Engineer: The target is a RusA family crossover junction endodeoxyribonuclease from unclassified Collinsella.

Target sequence: MDIRRLSGRAGIGRARAAAHPVGLPRRARADQGAVLMAGEWSAFLAMPVPTVTHNALEPFMRKGKPSIRKSDELKEAEDRIIARIIAKGVPDKPLGGALRLHVTWCFHVTGDHRQGEPHLTKPDTSNLLKTLEDCLTRCGVIGDDSFICSHDLTKGWSDPQGIYVRVECIGFDSGDGAATIGTGK

Starting minibinder: MRRRRRIRLSREEKKRIVRFARRLGIDLSEEDLEKLKFPSKKAYLLLAVMLELSPEEVEELRRNLGRSKNPRVRSYFRQGERMYREVRRRRR

Predicted complex (target, then binder):
């Protein structure tokens, strides 16, 4: 057996070696419900990627005093995210323990861009991150967004457009976050 | 199943439903909204989502939520779908 034959297949790298296309993972489907298993929740939120930031606030008067509230655009983005999280399905109990949040912002492919190409213009990957985390908490996917100790954020030109979200427990064996009450009374 | 109390929508929530329906060419009056008896906040949110979605996307929701093994999820979906059909009947 010739080892070079196994490694020498020329067709795979023929064009330009695209190391890691951005987008929905190959095994995920945009039209499926949430994937739910022990220590993990993932879903694809099929919607236009919101471009409003979590800081989109506006002044208003409350009982004669100036105050601050979320803009209608920010509230609408939250409503769309929350509804789609609910529509995909949430776990019976919120995920706890040490969590890693993966987010892929998938922008509709336009112009000269190609499927899977990194998205290199505004908005930043962080524009709605806190809003998304709050939505995940409010829907009961996670117990508290402070449990998220690691992020993997990506944005790219990828159809179908939307937000791919994956929450995983990263397996720290403290017994505190992963176990419900694991001890005696 | 126990009878549930009906929720009352805030003025802002009513404005959102009217706005979403208008994107589909449907004019809802305040009276129309009062006749829509929302059993829960989740039913309201599902209605809002369904009004934004294409028919194909609504069918995806039916597959994911209408066949959920969780009876609460199925119930919320049926509530939202009933309200969606009522709103769609008022198309102009």
């Amino acid at each position: 057996m010739d080892i070079r034959r196994l490694s020498g297949r020329a067709g795979i790298g023929r064009a330009r070696a695209a190391a890691h296309p951005v987008g929905l993972p190959r095994r995920a489907r945009a039209d499926q419900g949430a994937v739910l298993m022990a220590g993990e929740w993932s879903a694809f939120l099929a919607m236009p990627v919101p471009t409003v930031t979590h800081n989109a606030l506006e002044p208003f008067m409350r009982k004669g005093k100036p105050s601050i509230r979320k803009s209608d655009e920010l509230k609408e983005a939250e409503d769309r995210i929350i509804a789609r999280i609910i529509a995909k399905g949430v776990p019976d109990k919120p995920l706890g323990g040490a969590l890693r949040l993966h987010v892929t912002w998938c922008f509709h492919v336009t112009g000269d861009h190609r499927q899977g190409e990194p998205h290199l213009t505004k908005p930043d990957t962080s524009n709605l991150l806190k809003t998304l985390e709050d939505c995940l908490t409010r829907c009961g996917v996670i117990g508290d967004d402070s449990f998220i100790c690691s992020h993997d954020l990506t944005k790219g030109w990828s159809d179908p457009q939307g937000i791919y979200v994956r929450v995983e427990c990263i397996g720290f064996d403290s017994g505190d976050g992963a176990a419900t009450i694991g001890t005696g009374k | 199943m126990r009878r549930r109390r009906r929720i009352r929508l805030s003025r802002e929530e009513k404005k959102r439903i009217v706005r979403f329906a208008r994107r589909l060419g449907i004019d809802l009056s305040e009276e129309d909204l009062e006749k829509l008896k929302f059993p829960s906040k989740k039913a309201y949110l599902l209605l809002a989502v369904m009004l934004e979605l294409s028919p194909e996307e609504v069918e995806e929701l039916r597959r994911n939520l209408g066949r959920s093994k969780n009876p609460r999820v199925r119930s919320y979906f049926r509530q939202g779908e009933r309200m969606y059909r009522e709103v769609r009947r008022r198309r102009r």

Analyst: Every structure and binding effect discussed here is predicted by computation, not measured.

Engineer: Round 1 makes binder mutations L53->W and L65->F. L53 grazes target R84, and L65 grazes target I86 and G89. Would this hurt the predicted grip?

Analyst: Yes, it should weaken binding, so the starting design remains our template. No reliable pose emerges. The larger rings may not fit, though neither can be blamed alone.

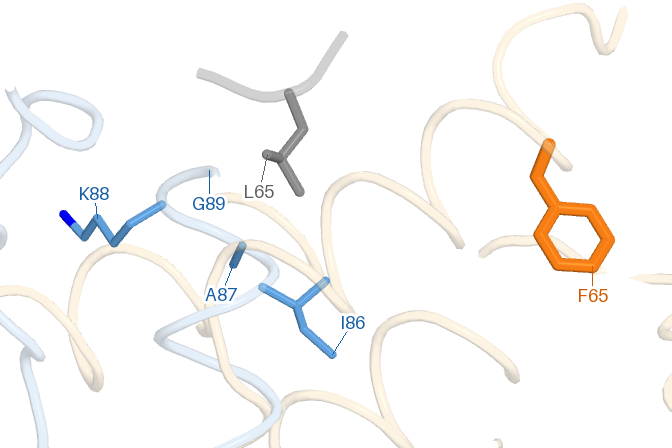
L65->F overlaid on the earlier pose near target I86, A87, K88 and G89, with the old side chain gray, the new orange and target residues blue. In every panel, a dashed line is a polar contact in that particular model; the text counts only contacts that most of the models share.

Engineer: Round 2 makes E52->I and K69->R. E52 lies against target R80 and salt-bridges to it and R84; K69 has no lasting contact. Is predicted binding better or worse?

Analyst: Far better, and this becomes the template. I52 rests against target D79, R80 and A83, and binder L45 gains target I86. R69 makes no lasting contact either, so nonpolar packing at 52 is the likelier cause, though it is not isolated.

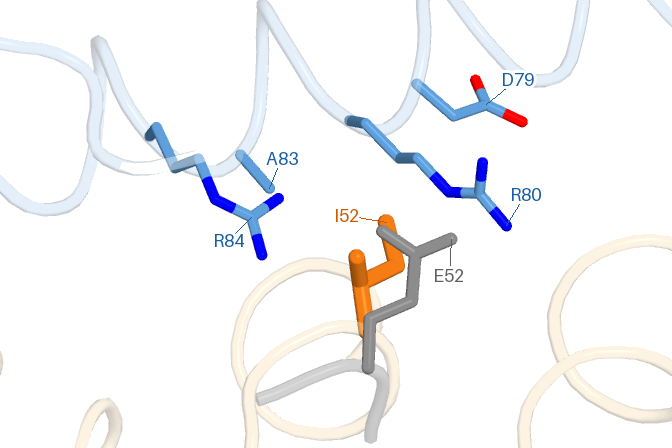
E52->I near target D79, R80, A83 and R84, with the old binder overlaid on the new pose.

Engineer: Round 3 makes L46->Y and E60->I. L46 brushes target I86, and E60 brushes target D31, Q32 and G33. How does modelled recognition change?

Analyst: It worsens greatly, and the template stays. Y46 packs against target I86, I60 meets target D31, and binder N64 hydrogen-bonds to the target's G33 backbone. These added contacts don't explain the decline.

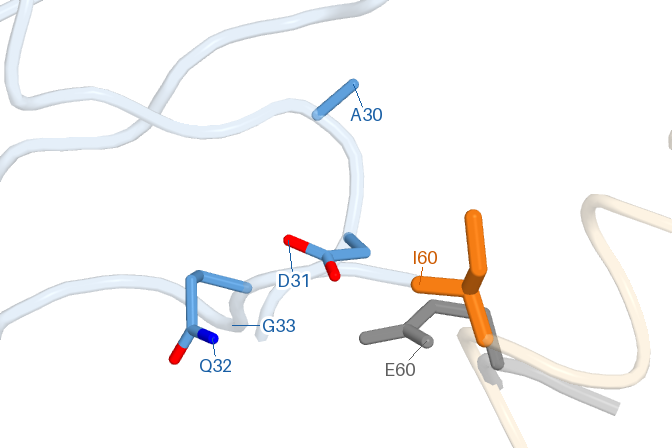
E60->I beside target A30, D31, Q32 and G33.

Engineer: Round 4 makes R16->Q. R16 forms a salt bridge with target D79. Would that hurt the predicted grip?

Analyst: Yes, severely, so it is dropped. The variant cannot be placed with confidence. Neutral glutamine cannot form that bridge, which suggests the pairing matters.

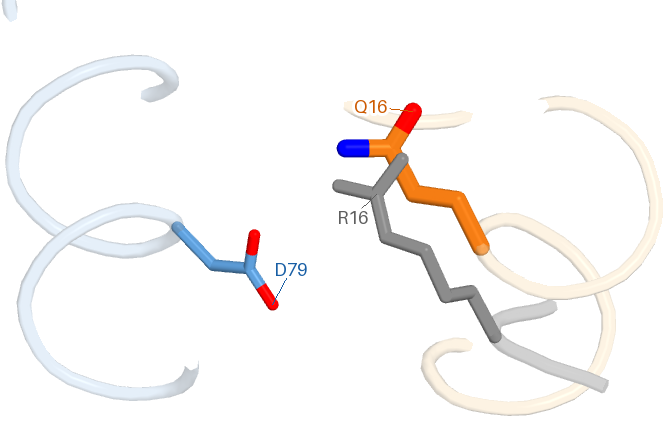
R16->Q beside target D79.

Engineer: Round 5 pairs R16->M with L61->F. R16 bridges to target D79, and L61 sits against target A87. Should this bind better or worse?

Analyst: Far worse in the prediction, with no dependable pose, so the template holds. Losing arginine again could be enough, leaving the effect of F61 unclear.

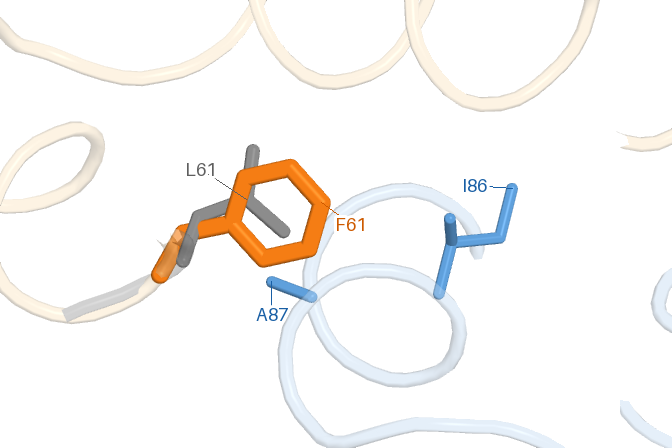
L61->F beside target I86 and A87.

Engineer: Round 6 makes E57->R and L65->V. E57 salt-bridges to target R84, and L65 skims target I86. What happens to predicted recognition?

Analyst: It deteriorates sharply, and neither mutation is kept. No convincing pose appears. R57 may repel target R84, although shortening residue 65 could contribute.

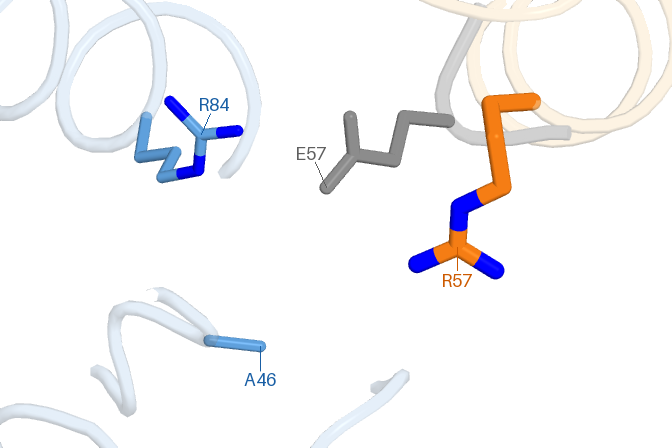
E57->R overlaid on the earlier pose near target A46 and R84.

Engineer: Round 7 makes N64->H. N64 hydrogen-bonds to the backbone of target A87. Would the modelled grip suffer?

Analyst: Yes, badly, so N64 stays. The variant's placement is uncertain. Histidine's ring probably cannot reproduce the geometry of the amide's hydrogen bond.

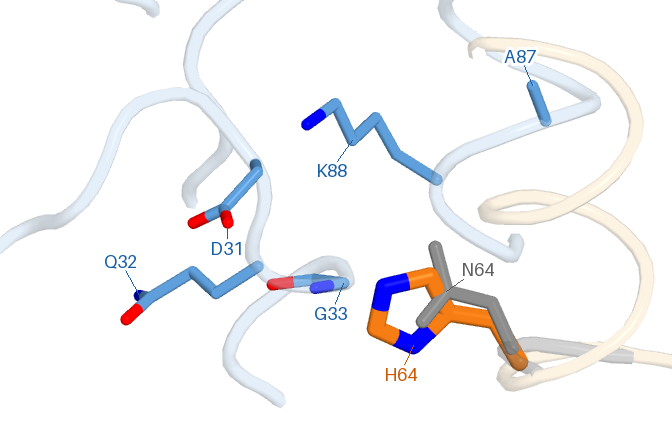
N64->H overlaid on the earlier pose near target G33, A87 and K88.

Engineer: Round 8 combines V49->F and N64->E. V49 packs against target A83 and I86, while N64 bonds to the target's A87 backbone. Is binding expected to be better or worse?

Analyst: Much worse, and both are discarded. There is no trustworthy pose. Phenylalanine may crowd the target helix, and glutamate cannot donate a hydrogen bond as asparagine can; either could be responsible.

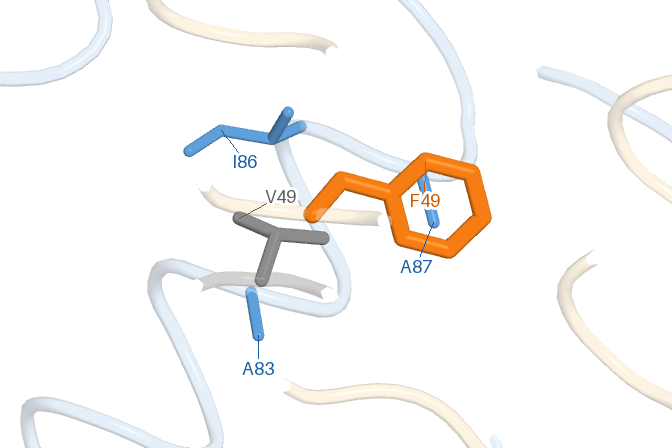
V49->F beside target A83, I86 and A87.

Engineer: Round 9 makes V49->A, at the same valine against target A83 and I86. How does that alter predicted recognition?

Analyst: It improves greatly, giving a new template. A49 keeps both contacts. Binder E12 gains a salt bridge to target K75, and binder R16 bonds to that residue's backbone, while binder L45 leaves target I86. A smaller side chain plausibly lets the helices settle together.

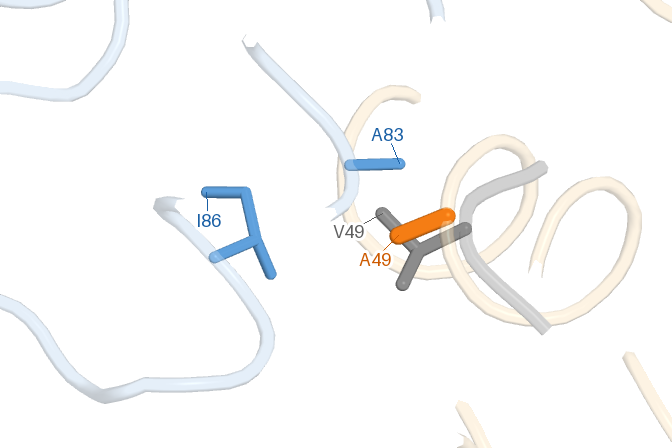
V49->A beside target A83 and I86.

Engineer: Round 10 makes R16->K and L53->V. R16 touches target K75, bonds to its backbone and bridges to target D79; L53 lies against target A83 and R84. Better or worse predicted binding?

Analyst: Far worse, so the template stands. K16 retains only the D79 bridge, and V53 scarcely reaches its partners. Binder R19, L45 and N64 gain contacts, while binder E12 and E60 lose some. Charge alone may not suffice at 16, or valine may be too short at 53.

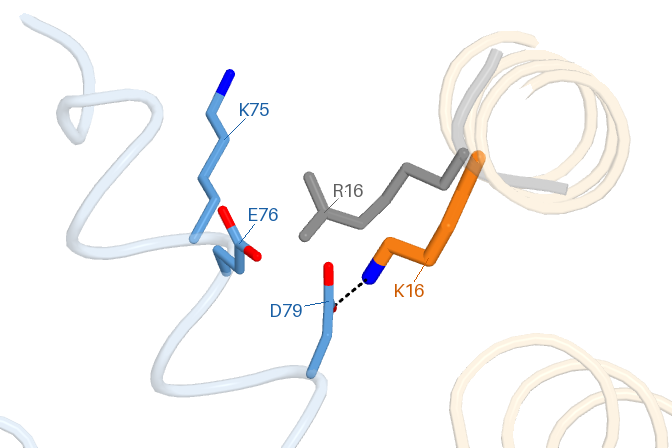
R16->K beside target K75, E76 and D79.

Engineer: Round 11 makes A49->L, where alanine meets target A83 and I86. Would it loosen the predicted grip?

Analyst: Yes, greatly, so A49 stays. Leucine keeps those partners, and binder L53, E57 and E60 add contacts. However, binder E12 and R16 lose their polar links to target K75, and binder N70 loses its bond to target D92. The bulk seems to shift the whole interface.

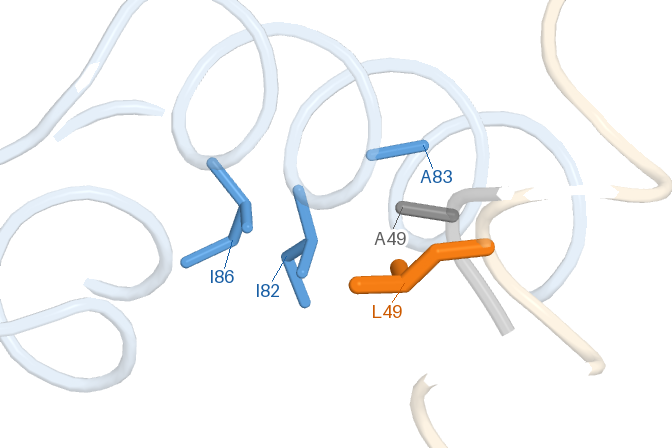
A49->L beside target I82, A83 and I86.

Engineer: Round 12 makes I52->G and L53->Y. I52 contacts target D79 and A83, and L53 contacts target A83 and R84. Would the modelled binder bind better or worse?

Analyst: Far worse, and neither is carried forward. No clear pose results. Glycine removes packing and may destabilise the helix, while tyrosine may be too large; their effects cannot be separated.

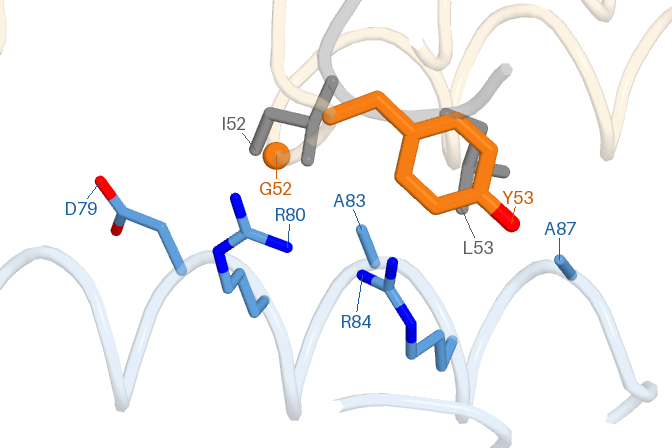
I52->G and L53->Y near target D79, R80, A83, R84 and A87.

Engineer: Round 13 makes F20->Y and V73->I. F20 rests on target D79, and V73 grazes target D92. How does computed recognition respond?

Analyst: It improves, and this becomes the template. Y20 packs against target E76 and D79 and hydrogen-bonds to D79, while I73 only skims target V90, P91 and D92. Binder L45, L61 and N64 gain contacts as binder E12, R16 and A49 lose some. The new hydroxyl is a plausible cause, but I73 may share the credit.

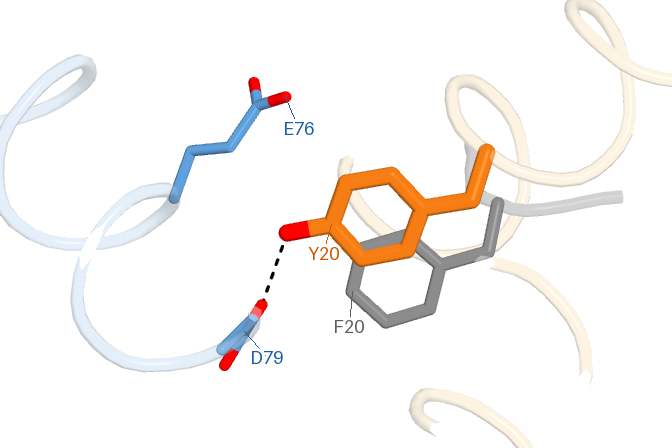
F20->Y beside target E76 and D79.

Engineer: Round 14 makes K41->R and K42->F. K41 has no stable contact, and K42 brushes target R138 and C139. Would this hurt the grip?

Analyst: No, predicted binding holds about steady, and the template is retained. F42 packs against target I86 and C139 to no evident benefit, while R41 finds no lasting partner.

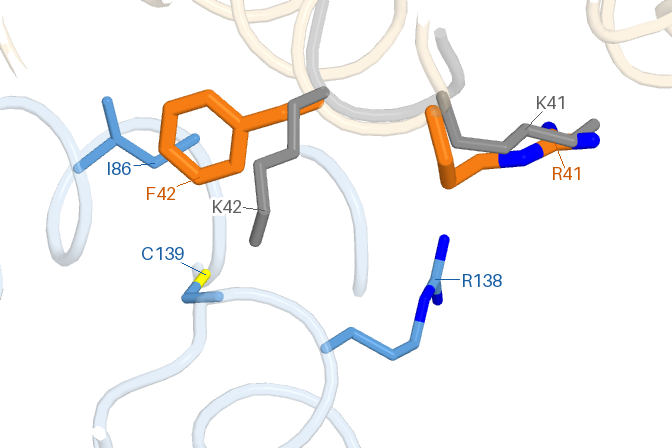
K41->R and K42->F with target I86, R138 and C139.

Engineer: Round 15 makes A49->V. In this template, A49 sits against target A83. Is predicted binding better or worse?

Analyst: Worse, so alanine remains. Valine still meets A83. Binder R16 shifts its packing from target K75 to D79, binder R19 loses its bridge to target E76, and binder L45 leaves target I82. Again, extra bulk appears to disturb the fit elsewhere.

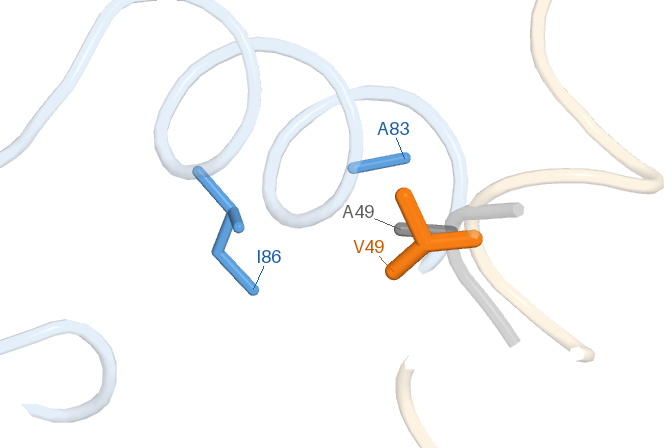
A49->V beside target A83 and I86.

Engineer: Round 16 makes K42->F alone, replacing the lysine that brushes target R138 and C139. How does predicted recognition change?

Analyst: It is essentially unchanged, so the mutation is not kept. F42 again lies against target I86 and C139, suggesting that extra packing here adds little.

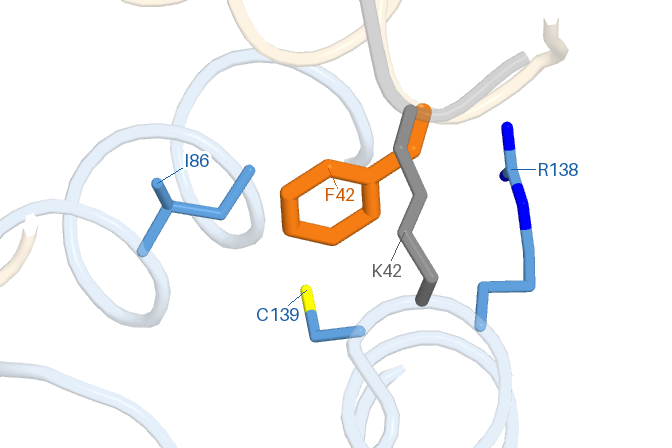
K42->F beside target I86, R138 and C139.

Engineer: Which design is best overall?

Analyst: The round 13 template, carrying F20->Y, V49->A, E52->I, K69->R and V73->I. It has a confidently modelled interface and is predicted to bind far better than the start.

Final sequence: MRRRRRIRLSREEKKRIVRYARRLGIDLSEEDLEKLKFPSKKAYLLLAAMLILSPEEVEELRRNLGRSRNPRIRSYFRQGERMYREVRRRRR

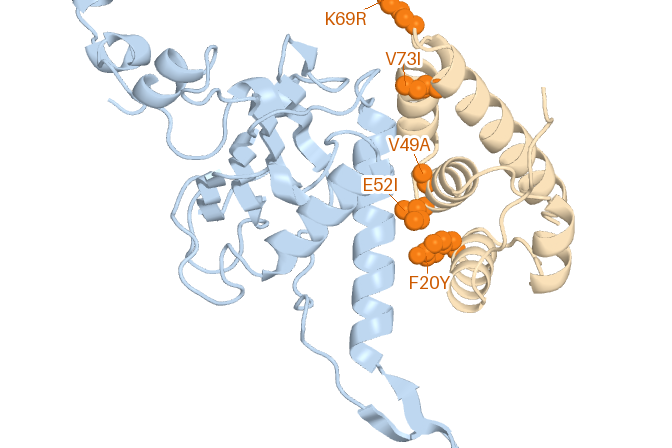
The final complex, with the target pale blue, the binder pale orange and side chains that differ from the start as orange spheres.

Engineer: What does this target want from a binder?

Analyst: The predictions favor a close nonpolar fit along the target helix around A83. That means small alanine at binder position 49, with aliphatic I52 and L53 nearby, and binder leucines 45, 46, 61 and 65 covering target I82, I86 and A87.

They also favor polar partners around that patch. Binder R16 and Y20 engage target D79, binder R19 and R23 pair with target E76, and binder E57 and E60 pair with target R84 and K88 respectively. Binder N64 bonds to the target backbone at A87 and K88, and binder S68 and N70 bond to target D92.

Single mutations support A49, R16 and N64 most directly; the rest depends on paired mutations or modelled contacts. The predictions argue against enlarging 49 or replacing R16 or N64 and, less certainly, against aromatics at 53, glycine at 52 or a positive charge at 57. Extra contacts alone do not ensure better predicted binding.